The starting design is a nanobody modelled against a mostly helical surface of a bacterial DUF86 domain-containing protein.

Target sequence, possibly one domain of the protein: MPIEPDDVVLNKAAIIERSLRRVREEYAADPELRNFTHIDAMTLNIERACQAAIDLALHVVSVRHLGMPQSSGDAFKLLNRAGLLSVKISAAMSSMTGFRNIAVHEYQDLSLEVLHSIAEAGWLDLVAFCREMGVEIRI

Starting nanobody: QLQLVESGGGLVQAGGSMRLSCAASRNIDNLLVGWHRQAPGKQRELVAKIYGSVTWLADSVKGRFTISRDNTKNTVYLQMNSLKVEDTAVYYCAAHKLWSPLAYWGQGTQVTVSS

This is the structural model for those sequences.
């Protein structure tokens, strides 16, 4: 069941929307992922979208009193346990936190294949996350 | 542990059609599944991939190949039409979670296109 989004949820969803639009723009400019300027801009915006999704989830966990998350990925599991997030999207968002950690801490270990997959399809997971949190975003 | 088994390969004449199957040992709903091929003496190349309803095809096969999935059978298909001798290769199925580089590979199936 969708929840009524508050201002924080709306603001985080707007960051996700803007960041994903930028990811698609940068990918269209360099779809072969050969230009490090475009790759860096794309990766930064993937990280921004991922962080905003984590922040959105943590906010909802806090305001709905759903427990104390042990990690960023734990927030999505708490949302699923509370019936606010489907099993499929909870699993996808937990995987996303793994990528986000690599993008922030181990940038040189990023897989170009994963970057291709995110730019081509992975943004759908974040759109679905926003929808399940009560916000329709358009990419 | 995820197991992938390719089938459907064989010998076909140029201009013909063939369908490859990649059967997974468990649910593939959250997996990006791709077909790769390796011709003798060449590097393995990505041919097609699918995640949910979103597909991608390499330029060399656009208009001739399609990729689809049946989640009830945990199977991904590669339909190959208008086959060319240049499509001769071992075709491998690979799968990974979208946000992770960890991949599982099948053993491959030979496709041979004769003139």
């Amino acid at each position: 069941m969708p929840i009524e989004p508050d201002d924080v949820v709306l603001n985080k969803a707007a960051i996700i929307e803007r960041s994903l639009r930028r990811v698609r723009e940068e990918y269209a400019a360099d779809p072969e992922l050969r230009n490090f300027t475009h790759i860096d801009a794309m990766t930064l915006n993937i990280e921004r979208a991922c962080q905003a999704a984590i922040d959105l989830a943590l906010h909802v966990v806090s305001v709905r009193h759903l427990g104390m998350p042990q990690s960023s990925g734990d927030a999505f599991k708490l949302l699923n346990r509370a019936g606010l997030l489907s099993v499929k999207i909870s699993a996808a968002m937990s995987s996303m936190t793994g990528f986000r950690n690599i993008a922030v801490h181990e940038y040189q270990d990023l897989s170009l294949e994963v970057l291709h997959s995110i730019a081509e399809a992975g943004w759908l997971d974040l759109v679905a996350f926003c929808r399940e949190m009560g916000v329709e975003i358009r990419i | 542990q995820l197991q992938l088994v390719e089938s459907g390969g064989g010998l076909v004449q140029a201009g013909g059609s063939m369908r490859l199957s990649c059967a997974a040992s468990r649910n593939i709903d959250n997996l990006l599944v791709g077909w790769h091929r390796q011709a003798p003496g060449k590097q393995r190349e990505l041919v097609a991939k699918i995640y949910g309803s979103v597909t991608w095809l390499a330029d060399s096969v656009k208009g001739r190949f399609t990729i689809s999935r049946d989640n009830t059978k945990n199977t991904v298909y590669l339909q190959m039409n208008s086959l060319k001798v240049e499509d001769t290769a071992v075709y491998y199925c690979a799968a990974h979670k979208l946000w992770s580089p960890l991949a599982y590979w099948g053993q491959g199936t030979q496709v041979t296109v004769s003139s």

In the binder's CDR3, Trp99 lies among target Cys50, Ser95, Met96, Phe99, Ile118, Gly122 and Leu126 and hydrogen-bonds to Asp125. Binder Leu98 meets target Ser117, Ala121 and Gly122, and binder Pro101 meets target Val114. From CDR2, Lys49, Tyr51 and Val54 reach the target stretch from Glu120 to Asp125. In CDR1, Asp29 pairs with target Lys88, and Leu32 touches target Ser117.

Every structure and every effect on binding here comes from computation, not experiment. Numbering runs sequentially along each chain, without an antibody scheme. Each candidate makes one swap in the incumbent, the best design so far, and is compared with it.

## Candidate 1: W99Y

Can tyrosine stand in for binder Trp99 in its largely nonpolar pocket? The candidate ranks far worse and cannot be placed reliably on the target. A single ring probably cannot both fill the pocket and reach target Asp125.

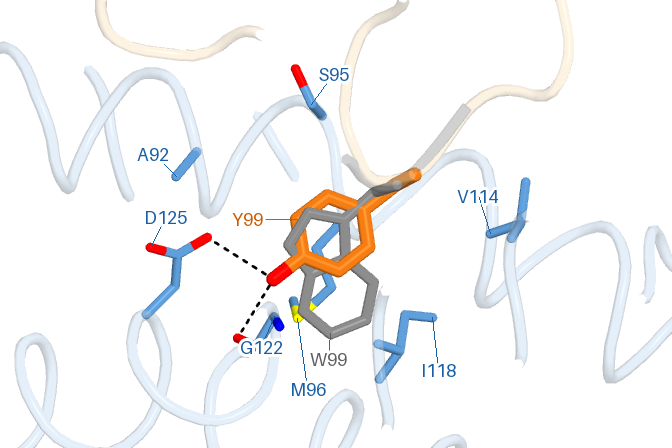
W99Y, with the old side chain gray, the new one orange, and target residues including Met96, Ile118 and Asp125 blue. The close-ups each come from a single predicted structure, whose polar contacts are dashed; the text goes by what most predictions agree on, which may be fewer bonds.

## Candidate 2: K49N

What happens when binder Lys49, salt-bridged to target Glu120, becomes asparagine? The result is a large predicted loss, with no dependable pose. Shorter and neutral, asparagine presumably cannot replace the charge pair.

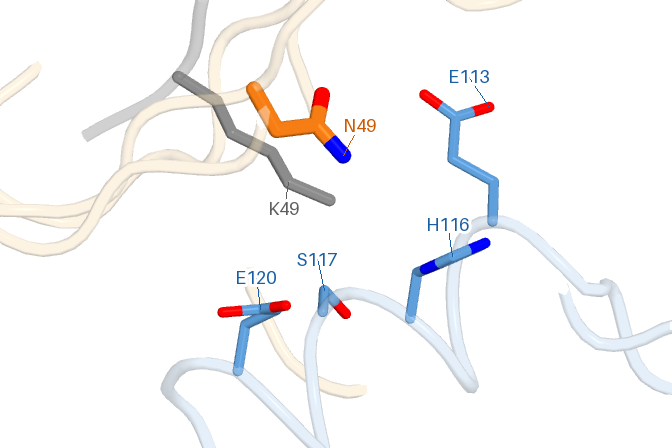
K49N with target Glu113, His116, Ser117 and Glu120.

## Candidate 3: K97T

Binder Lys97 only grazes target Ser95, so how does threonine fare there? It ranks worse, and its placement is uncertain. So faint a contact hardly explains this; threonine's branching near the backbone may disturb CDR3.

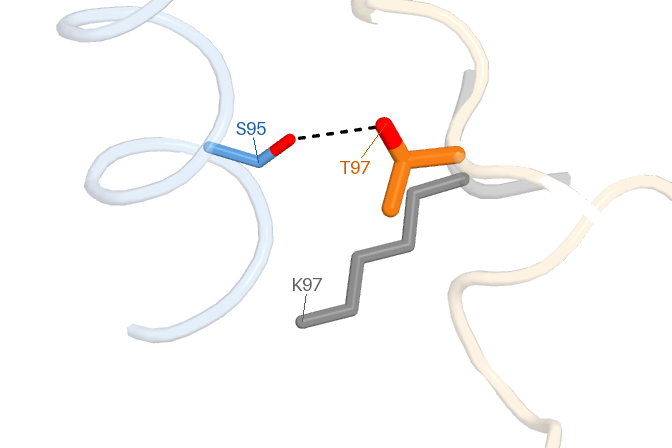
K97T beside target Ser95.

## Candidate 4: H96Y

What does tyrosine do in place of binder His96, which brushes target Glu113 and Ser117? The ranking is about the same, and the incumbent stays. Tyr96 finds no lasting partner, while binder Tyr51 gains target Leu124 and binder Leu98 loses target Gly122, shifts that may cancel.

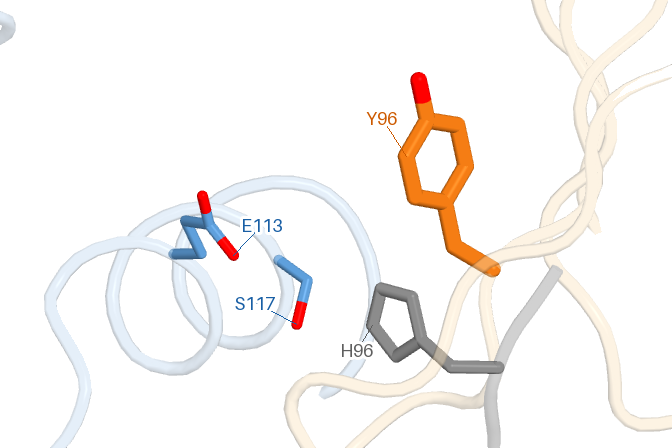
H96Y with target Glu113 and Ser117.

## Candidate 5: K97L

How does leucine compare with binder Lys97 at the edge of target Ser95? The calculation finds little difference, so lysine is retained. Leucine keeps the same glancing contact, suggesting that threonine's loss came from its shape more than from the missing charge.

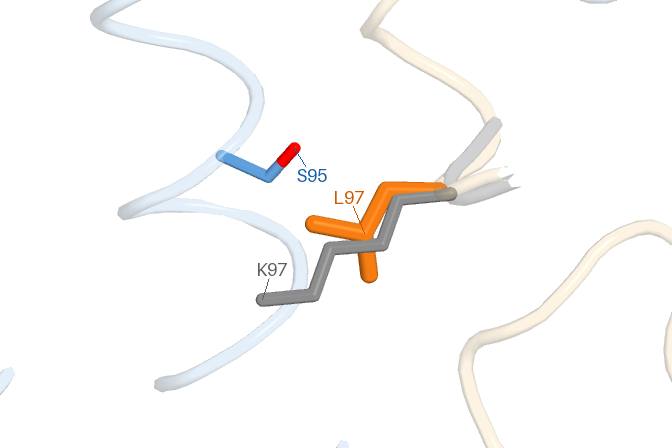
K97L beside target Ser95.

## Candidate 6: L98N

Binder Leu98 rests against target Ser117, Ala121 and Gly122; what if it becomes polar asparagine? The swap is predicted to strengthen binding and is carried forward. Asn98 stays against Ala121 and Gly122 and hydrogen-bonds to Ser117. Binder Asn30, Leu32 and Tyr51 also gain contact with target Lys88, Ala121 and Leu124, respectively. An amide of about leucine's size probably suits this partly polar surface better.

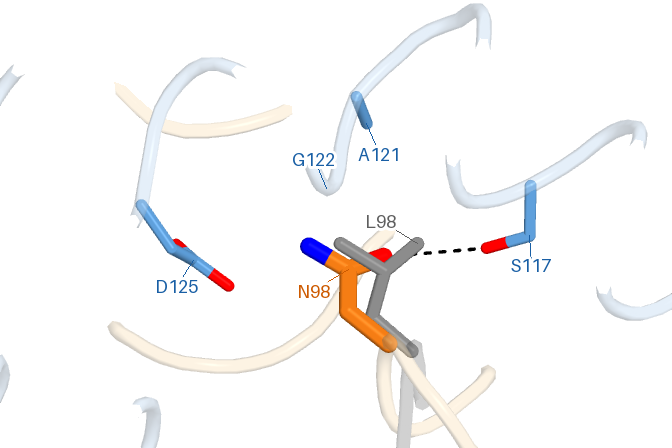
L98N with target Ser117, Ala121, Gly122 and Asp125.

## Candidate 7: L57Y

Does tyrosine matter at binder Leu57, which has no regular contact with the target? The candidate ranks about level and is set aside. Tyr57 also stays clear of the target, which may explain the tie. Elsewhere, binder Leu32 gains packing against target Ser117, while binder Asp29 and Tyr51 lose theirs against target Lys88 and Asp125, respectively.

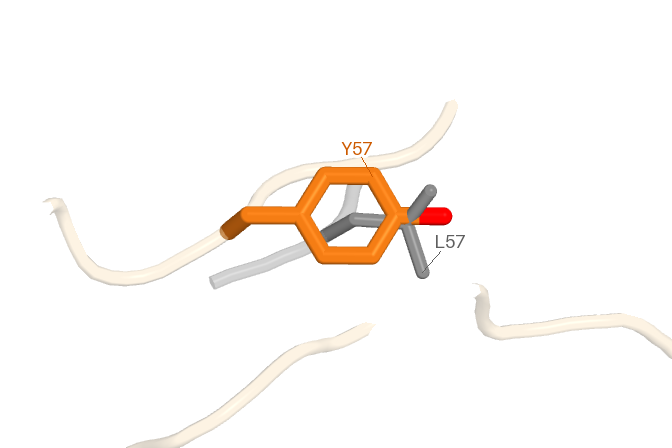
L57Y, with no target residue near enough to draw.

## Candidate 8: S100G

What follows when binder Ser100, lightly touching target Val114, is trimmed to glycine? The calculation strongly disfavors it and yields no trustworthy pose. That small contact does not account for the loss, but glycine's flexibility may loosen the loop that presents binder Trp99.

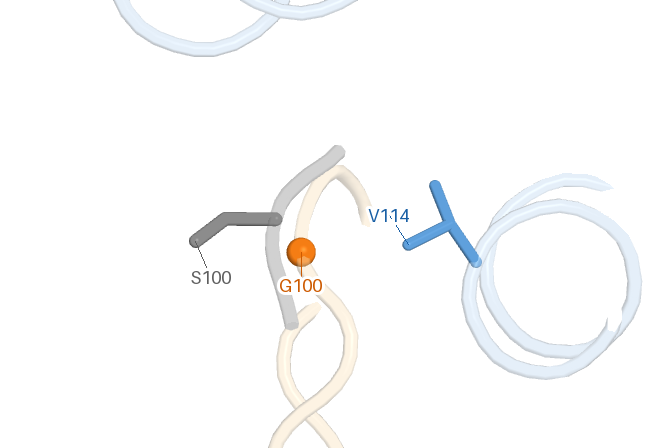
S100G beside target Val114.

## Candidate 9: W99F

Can phenylalanine take over binder Trp99's pocket around target Met96 and Ile118? It ranks far worse, leaving the binding mode unresolved. Phenylalanine is smaller and has no ring NH to offer target Asp125, so aromatic character alone appears insufficient.

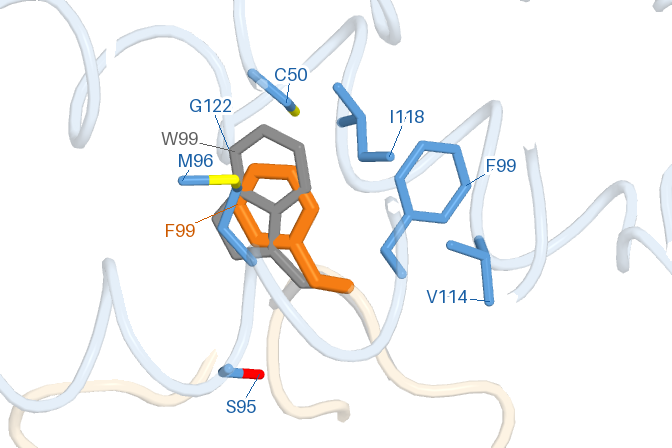
W99F with target residues including Cys50, Met96, Phe99 and Ile118.

## Candidate 10: K49T

How does threonine serve where binder Lys49 pairs with target Glu120? The swap is predicted to destabilize the complex greatly, and no clear arrangement emerges. As with asparagine, a short neutral side chain seems a poor substitute for lysine's reach and charge.

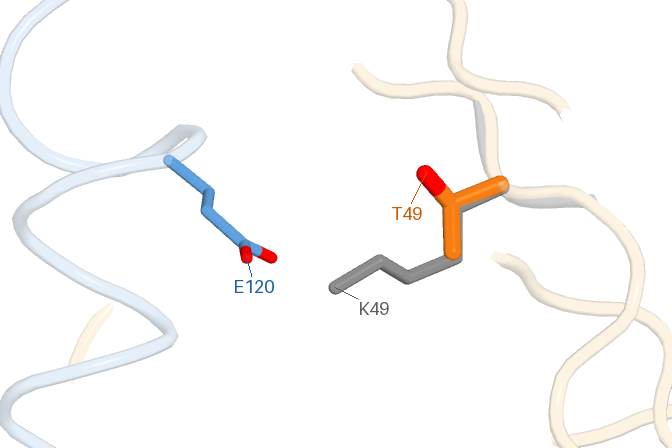
K49T overlaid on the incumbent's pose, with target Glu120.

## Candidate 11: W99I

What about isoleucine for binder Trp99, among nonpolar neighbours such as target Met96 and Leu126? The predicted loss is large, and the new contacts cannot be assigned reliably. Isoleucine is hydrophobic but probably too compact to replace a broad, flat ring system.

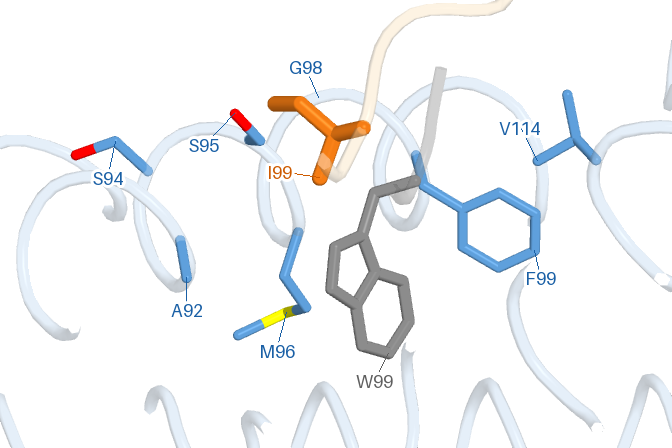
W99I overlaid on the incumbent's pose, with target residues including Ser95, Met96 and Phe99.

## Candidate 12: Y51V

Binder Tyr51 lies on target Ala121, Leu124 and Asp125, hydrogen-bonding to the last; what does valine do there? It is predicted to weaken binding. Val51 keeps only Ala121, and binder Asp29, Leu32 and Val54 lose packing against target Lys88, Ala121 and Leu124, respectively. Tyrosine's ring and hydroxyl likely help seat the whole nanobody.

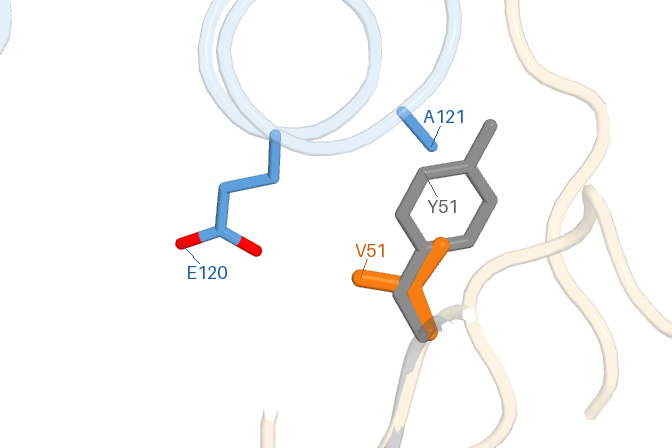
Y51V with target Glu120 and Ala121, the old binder overlaid on the new pose.

## Candidate 13: W56I

What comes of putting isoleucine at binder Trp56, which has no consistent target partner? This candidate ranks better and becomes the incumbent. Ile56 settles against target Glu120, and binder Leu32 gains contact with target Ser117. The smaller side chain may fit more easily beside the glutamate that binder Lys49 holds.

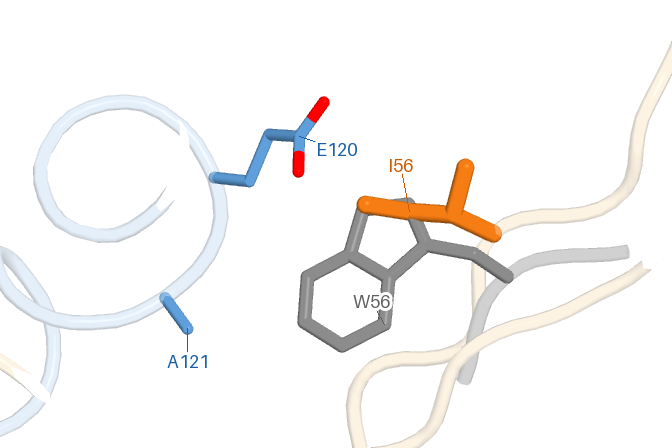
W56I with target Glu120 and Ala121.

## Candidate 14: W99M

Can flexible methionine occupy binder Trp99's place between target Cys50, Met96 and Ile118? It is heavily disfavored, with no convincing pose. Like tyrosine, phenylalanine and isoleucine, it presumably lacks tryptophan's combination of bulk and a well-placed hydrogen-bond donor.

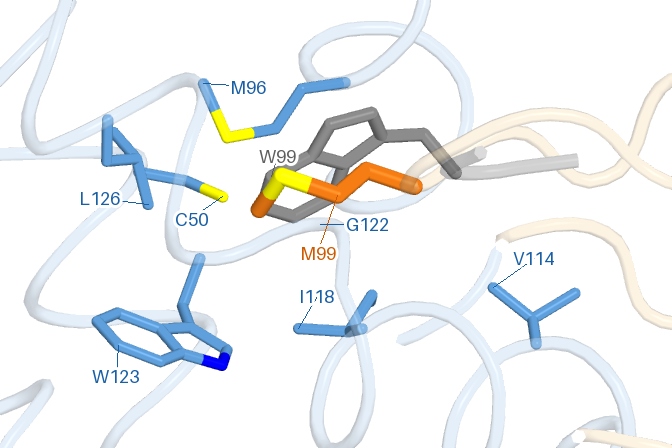
W99M with target residues including Cys50, Met96, Ile118 and Leu126.

## Candidate 15: Y51R

Binder Tyr51 touches target Ala121 and Leu124 and bonds to acidic Asp125, so how does arginine fare? It ranks far worse, and its position on the target is in doubt. Taken with valine, this suggests that the site prefers a rigid ring with a hydroxyl, for which opposite charge does not compensate.

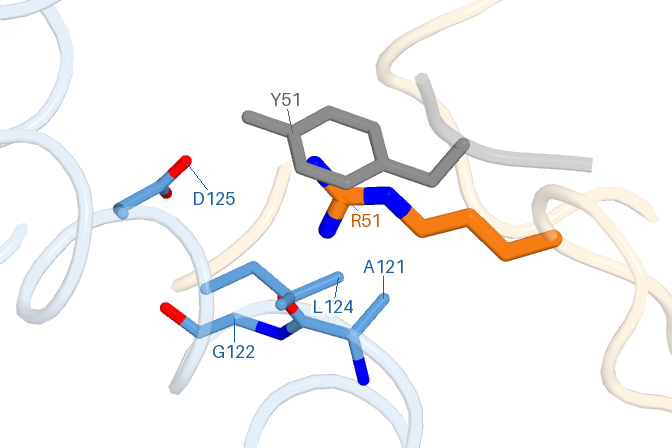
Y51R with target Ala121, Gly122, Leu124 and Asp125.

## Candidate 16: L32Y

What if binder Leu32, against target Ser117 and Ala121, grows into tyrosine? The swap is predicted to stabilize the complex and is kept. Tyr32 retains both contacts and hydrogen-bonds to the backbone of target Ser117, Ala121 and Gly122. These small residues probably leave the main chain accessible to its hydroxyl.

The neighbours adjust too. Binder Asn98 moves its hydrogen bond from target Ser117 to the Gly122 backbone, while binder Tyr51 and Val54 leave target Leu124 for Gly122 and Ala121, respectively.

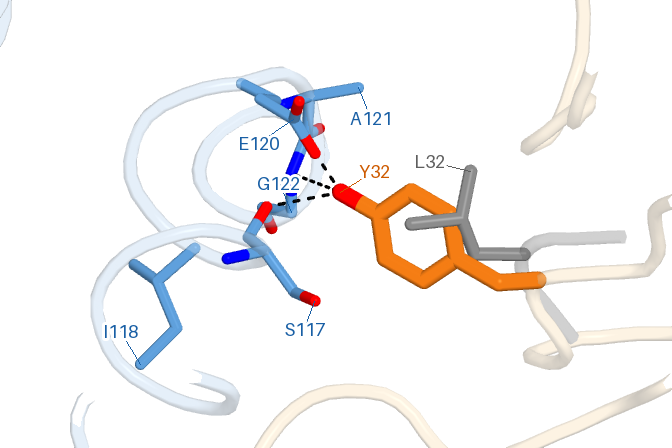
L32Y with target Ser117, Ile118, Glu120, Ala121 and Gly122.

## Candidate 17: L31Y

Does tyrosine change anything at binder Leu31, which makes no sustained target contact? It brings a predicted gain and is adopted. Tyr31 has no lasting partner either, so contacts do not explain the result; an effect on CDR1's shape is possible.

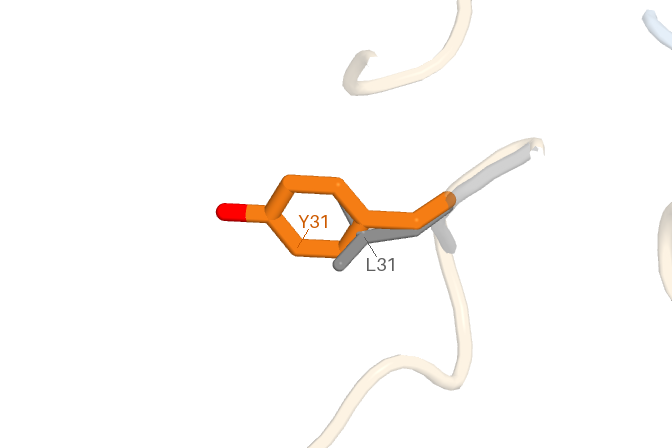
L31Y, with no target residue near enough to draw.

## The resulting design

The best design of the series carries L31Y, L32Y, W56I and L98N. It ranks far better than the start, and its interface is predicted with confidence.

Final nanobody: QLQLVESGGGLVQAGGSMRLSCAASRNIDNYYVGWHRQAPGKQRELVAKIYGSVTILADSVKGRFTISRDNTKNTVYLQMNSLKVEDTAVYYCAAHKNWSPLAYWGQGTQVTVSS

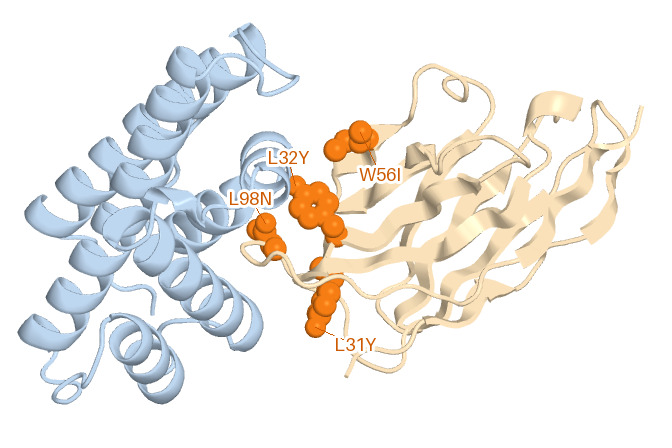
The whole final complex, with the target pale blue, the binder pale orange and the side chains that differ from the start as orange spheres.

## What this target wants

Above all, the predictions favor three binder anchors: Trp99 filling the nonpolar pocket and bonding to target Asp125, Lys49 pairing with target Glu120, and Tyr51 laying its ring on target Ala121 while also bonding to Asp125.

Around these, they favor side chains that hydrogen-bond to the target backbone near Gly122, as binder Tyr32 and Asn98 do; in the final model, Asn98 reaches target Asp125 as well. Isoleucine is preferred to tryptophan at binder position 56, and tyrosine to leucine at 31, the latter for unclear reasons.

The calculation disfavors smaller residues at binder position 99, short neutral ones at 49, and valine or arginine at 51. It also disfavors threonine at 97 and glycine at 100, where loop shape may matter more than direct contact. Tyrosine at 57 or 96 and leucine at 97 make little predicted difference.